# Designing a minibinder for a cyanobacterial 2Fe-2S ferredoxin

The target is a 2Fe-2S ferredoxin from Cyanobacteriota: MSSKQVFVCQYQSCLAQGSAEVLAAFLESSDAEVSIVASGCQGQCNLGPTVRILPDEIWYCRVKPQDVETIVHSHLQEDHPVDRLLHPRFHPSYSTP

The starting minibinder is: GPMTYDEFRRMFERMSDEEIEAMRERMLELDRLRIENQAGEDLEFIAMFNGLFDVWAERRRRQ

Predicted complex (target, then binder):
């Protein structure tokens, strides 16, 4: 019932940075209970590929296909967000000013 | 013409911390609805959204 939704940006600049492969990796690695959504523009293109996870409201940036397994296991299965991938605009306590 | 990122920043910088937090929550919901509906690149919305979050993040870093 309360499954997580993973929004993977598929807008043109994120696609140019490899987000189609990021989306495919999520579809391959995630449990069926997790909703993987190809999203419209998240407005964060200079830090793409971007991923937003709800209801947690966690934003990741510069996500590569090899990062997806870590996100699935650490965040989606164990509720431990992956600190090194946190988007600094949305998670300033994990970034350097 | 449409408002710029800098104009949005100046507007948000005049708001209280409480007003910024309320706007943050509202803008996250509006953006969720937008991306669920496959919205394209709305440059004015993005300027507003990023301007708000940059002000919010800067205030958080100063705490």

All structures and binding outcomes here are computed predictions, with no measurements behind them.

## The binder's loop and flanking helices

The first mutant, E41M+N50Y, is predicted to bind far more weakly than the start. The binder's loop residue E41 lies against target Y11 and C41, while N50 on helix 3 hydrogen-bonds to target Q44, R89 and the G43 backbone. Tyrosine may be too bulky for that polar site, but the mutant has no reliable bound structure and either mutation could be responsible.

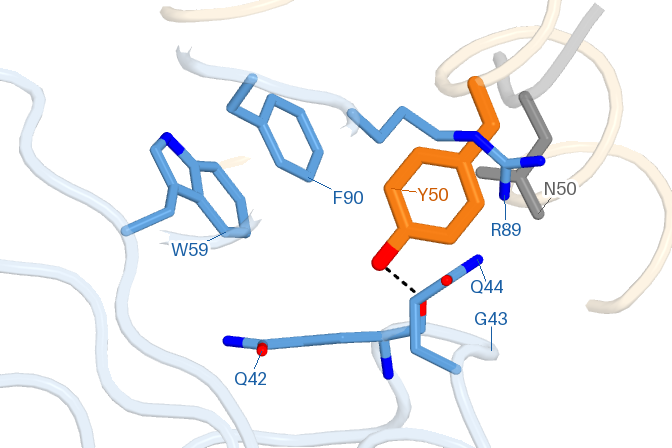
N50Y near target G43, Q44 and R89, with the old side chain gray, the new one orange and target residues blue. Dashes in these pictures mark polar contacts in a single prediction; the text goes by what most predictions agree on, which may be fewer bonds.

With R32K+D54T+A57I, computed binding also drops sharply. Originally, binder R32 on helix 2 touches target L54, while on helix 3, D54 forms a salt bridge with target R89 and A57 meets P92. Threonine cannot supply that negative charge, which is one plausible cause, though the new placement is uncertain.

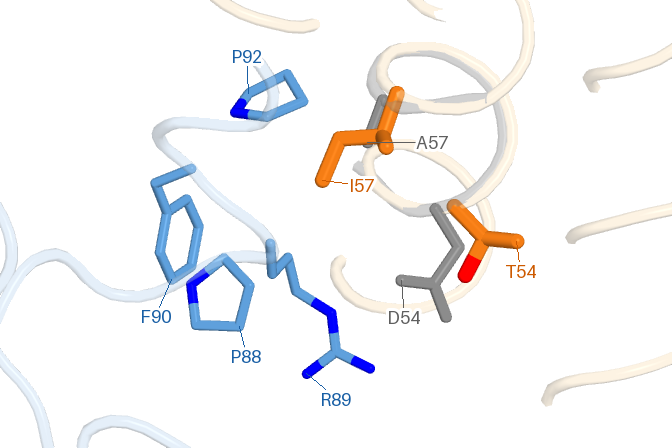
A57I and D54T, overlaid on the earlier pose, near target R89 and P92.

R34F+F49T+F53V makes the modelled interaction much weaker. Binder R34 only grazes target C41, but F49 covers target W59 and F90, and F53 meets R89 and F90. Shrinking both rings probably leaves this hydrophobic patch underfilled, although there is no dependable complex to inspect.

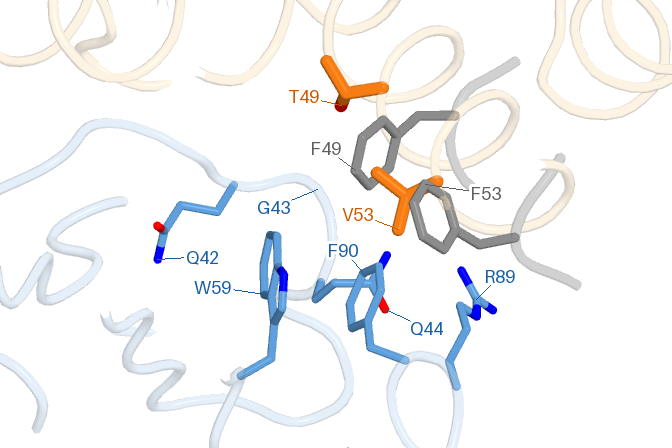
F49T and F53V beside target W59, R89 and F90.

## Helix 3 and the target's R89–P92 stretch

W56Y alone is expected to be a far weaker binder. The tryptophan spans target F90 and P92, whereas tyrosine reaches only P92, and binder R61 loses its packing against that proline too. The larger ring may help seat this end of the helix.

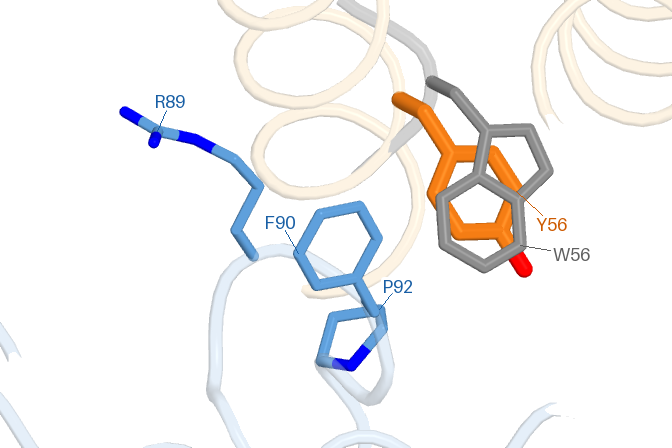
W56Y next to target R89, F90 and P92.

Predicted affinity increases with F53M, which becomes the best design so far. Methionine touches the same target residues, R89 and F90, and its flexible chain may fit them more comfortably than a rigid ring. The contacts themselves show no gain. Binder W56 even loses touch with F90, so that loss alone is unlikely to explain the W56Y result.

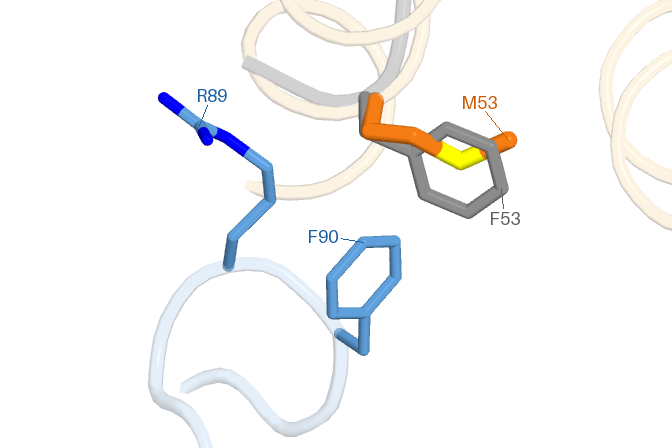
F53M against target R89 and F90.

Adding F49V+M53E sends computed binding steeply down, with no trustworthy docking arrangement. Valine offers target W59 and F90 less surface than binder F49 did. Glutamate might seem a good partner for target R89, but it also puts a charge beside F90, where methionine provided nonpolar contact.

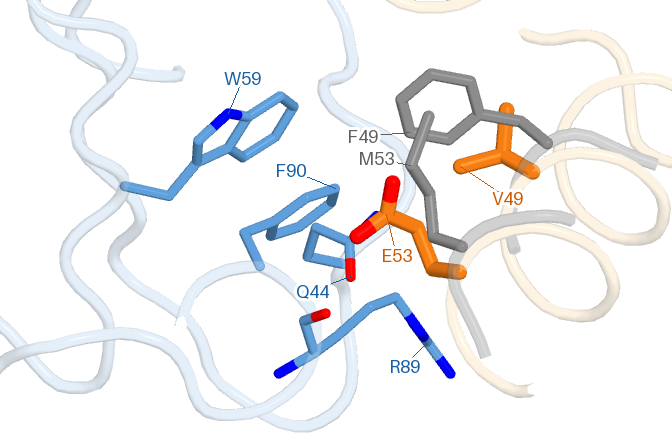
F49V and M53E, overlaid on the earlier pose, near target W59, R89 and F90.

D54I+R62E is predicted to bind much more weakly as well, and its position on the target is unresolved. Binder R62 has no consistent target contact, so suspicion falls on D54, whose salt bridge to target R89 isoleucine cannot make. The charge reversal at 62 could still contribute.

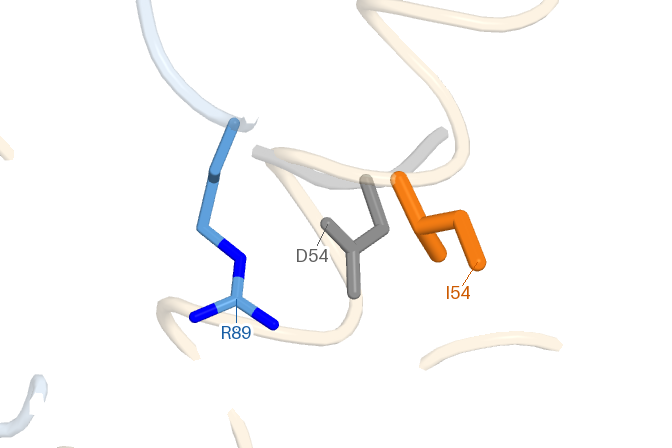
D54I, overlaid on the earlier pose, beside target R89.

The modelled interaction gets stronger with F12Y+R60K, and both mutations are kept. Binder position 12, on helix 1, makes no lasting target contact with either ring. K60 retains arginine's contact with target P92 and also reaches Y94. That extra contact may help, but an indirect effect of Y12 cannot be excluded.

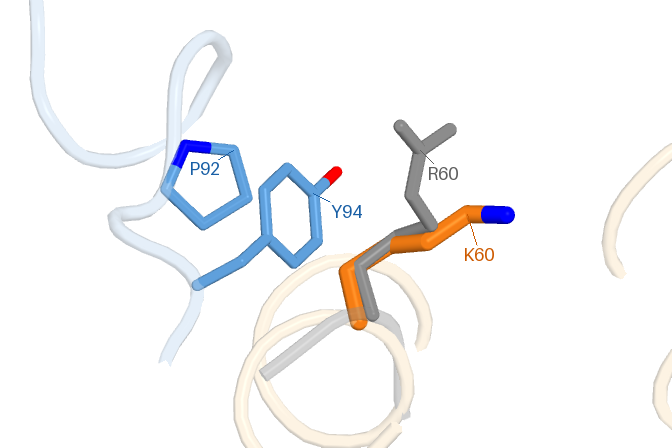
R60K with target P92 and Y94.

A57G leaves predicted affinity essentially unchanged and is not adopted. The binder's alanine rests on target P92, while glycine only brushes it, suggesting that this methyl group contributes little.

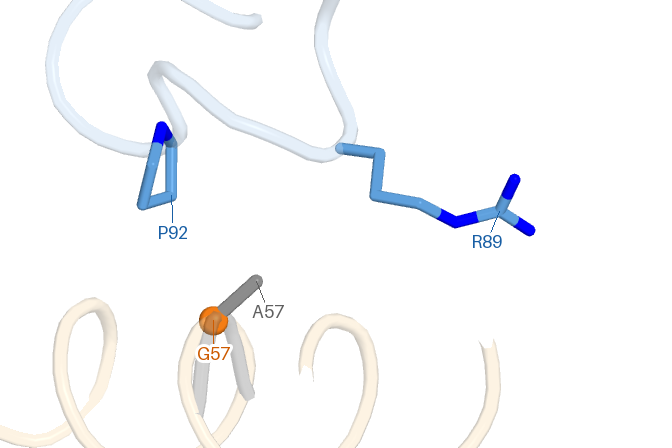
A57G near target R89 and P92.

## Helix 2, the connecting loop and the target's A38–Q42 stretch

R24W+I35T is expected to be a much weaker binder than the best design so far. On helix 2, W24 makes fuller contact with target F90 than arginine did. T35 keeps target F7 and S39 but loses isoleucine's contacts with G40 and Q42, including the backbone hydrogen bond to G40.

Binder D31 and I46 pick up Q42, but E36 leaves target F7, and binder Q38 and A39 lose their hydrogen bonds to the backbone of target A38 and C41. The loop appears to lose its alignment.

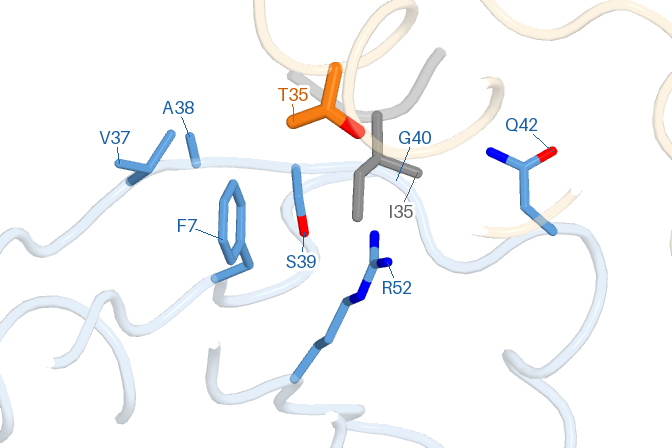
I35T among target F7, S39, G40 and Q42.

For G40L+F49E+R61F, predicted affinity falls a long way and no convincing complex emerges. Binder G40 only skims target Y11 and C41, but may give the loop needed flexibility. F49E puts a charge against target W59 and F90, and R61F replaces a residue that touches target P92 and hydrogen-bonds to the P88 backbone. Any of these could hurt.

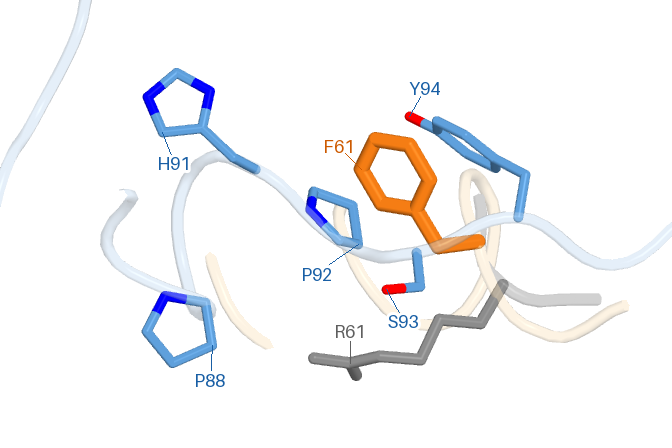
R61F, overlaid on the earlier pose, near target P88, H91 and P92.

Computed binding holds about level with Q38L, so the binder keeps its glutamine. Leucine trades a hydrogen bond to the backbone of target A38 for contact with S39. Either that bond matters little or the new packing compensates.

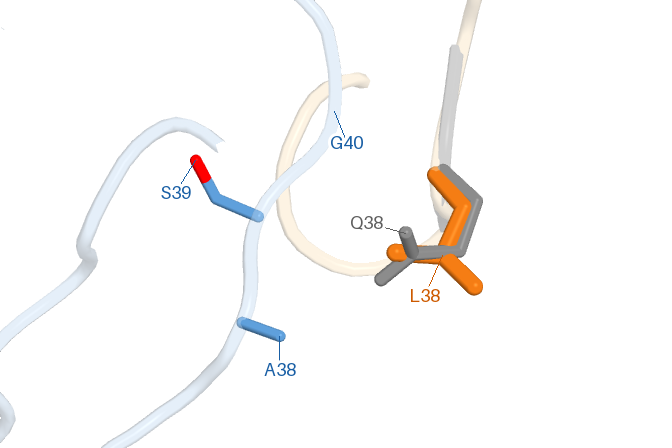
Q38L alongside target A38, S39 and G40.

D31N+E36T+A57N is predicted to bind more tightly and becomes the best design so far. Binder N31 replaces the salt bridge to target R52 with hydrogen bonds to R52 and the Q42 backbone. T36 has only a faint contact with target F7, which E36 lay against. On helix 3, N57 keeps target P92 and adds hydrogen bonds to the backbone of P88 and R89.

Asparagine's amide both donates and accepts hydrogen bonds, which suits these polar sites. Still, none of the three mutations can be credited individually.

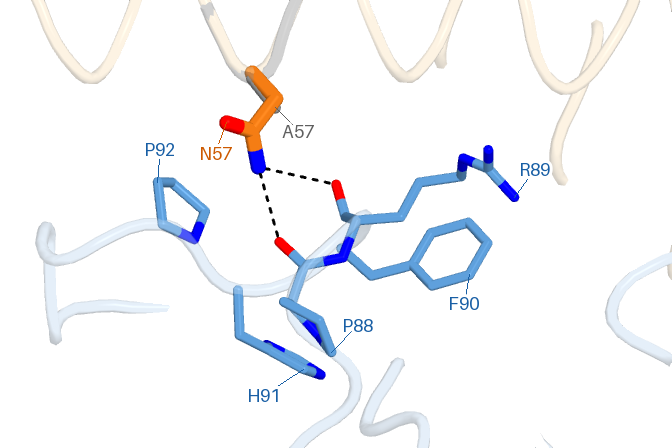
A57N beside target P88, R89 and P92.

Tested by itself on this new background, I35T makes the modelled interaction far weaker. Threonine keeps target Q42 and G40, including the backbone bond, but loses F7 and S39, while binder N31 loses its bond to R52. The two T35 mutants lose different contacts, suggesting that this smaller, more polar residue cannot span the whole site.

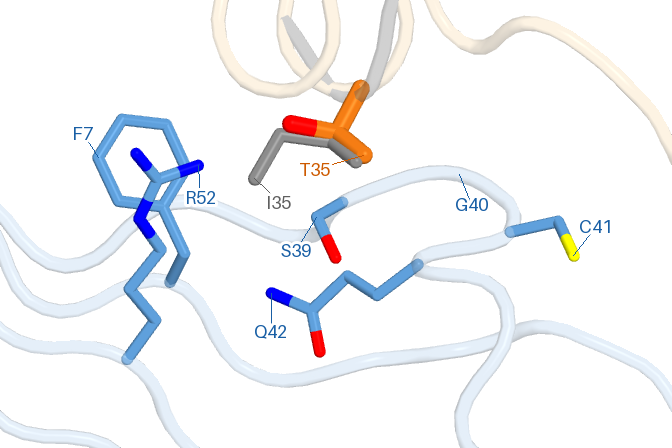
I35T with target F7, S39, G40 and Q42.

## The R89–F90 patch and the loop around target C41

With M53W, predicted affinity decreases greatly. Tryptophan still touches target R89 and F90, and binder R61 gains Y94. However, binder L28 loses target W59, N31 loses its bond to R52, and N50 loses its bond to the G43 backbone. The large ring probably shifts the binder enough to disturb both contacting helices.

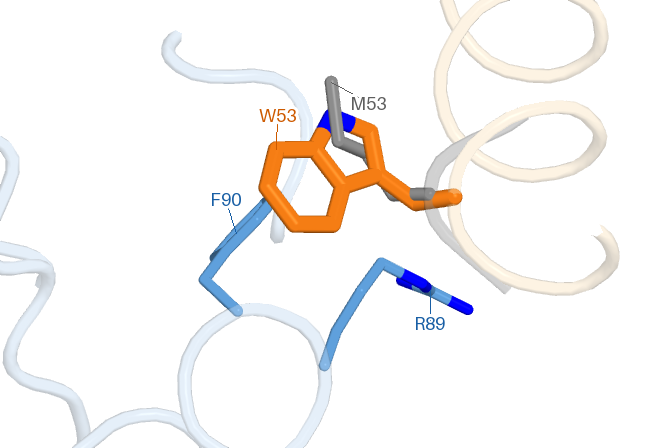
M53W against target R89 and F90.

G40F is expected to bind far more weakly. The binder's glycine lightly touches target Y11 and C41, yet phenylalanine finds no stable partner. Binder N31, Q38 and A39 lose their hydrogen bonds to the backbone of target Q42, A38 and C41, respectively. Glycine likely permits a loop shape that other residues adopt less easily.

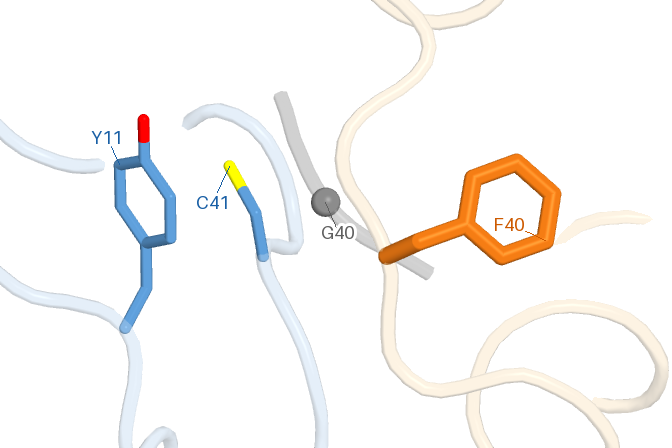
Binder mutation G40F near target Y11 and C41.

Computed binding goes down heavily for R32Y+I35N+E41W, whose bound structure is uncertain. The mutations alter the binder's contacts with target L54, the F7–S39 site and the Y11–C41 site, respectively. A polar residue at 35 is a reasonable suspect given I35T, but the two new rings may also fit poorly.

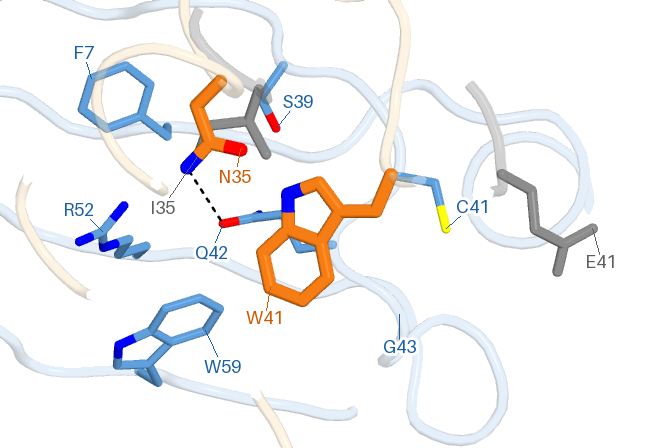
I35N and E41W near target F7, S39, C41 and Q42.

L28R+N31D+R61P is predicted to be a much weaker binder, again without a credible placement. Binder L28 lies against target E57 and W59, where arginine brings charge to a partly aromatic surface. Aspartate at 31 cannot donate a side-chain hydrogen bond as asparagine can, though it was tolerated earlier. Proline at 61 would probably distort the end of helix 3 near target P92.

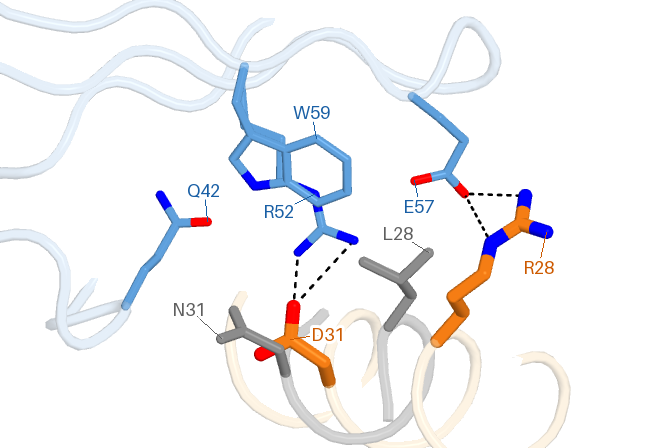
L28R and N31D near target Q42, R52, E57 and W59.

## What this target wants from a binder

The best design overall carries F12Y+D31N+E36T+F53M+A57N+R60K. It is predicted to bind far more tightly than the start, with a confidently modelled interface.

Its sequence is: GPMTYDEFRRMYERMSDEEIEAMRERMLELNRLRITNQAGEDLEFIAMFNGLMDVWNERKRRQ

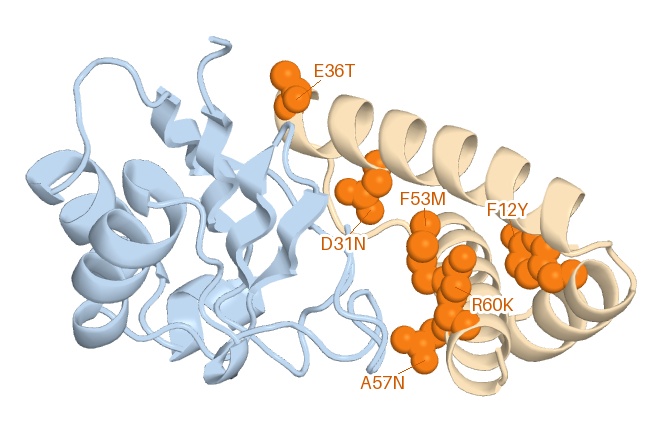
The final complex, with the target pale blue, the binder pale orange and side chains that differ from the start as orange spheres.

The predictions favor well-fitted hydrophobic side chains: binder I35 across target F7, S39, G40 and Q42, M53 against R89 and F90, and W56 over F90 and P92. Single mutants support each choice. Binder F49 and L28, which meet target W59, also look worth keeping, though they were changed only in combinations.

Around these, the models favor polar partners: binder N50 and D54 for target R89, N31 for R52 and the Q42 backbone, and N57 for the P88–R89 backbone. That evidence also comes from combined mutations. Binder G40 appears to support the loop's backbone pairing with target C41, while position 38 accepts either glutamine or leucine.

The predictions argue against threonine at binder position 35, a bulky residue at 40, tryptophan at 53 and tyrosine at 56. More tentatively, they discourage small or charged residues at 49 and 53, and removing the negative charge at 54.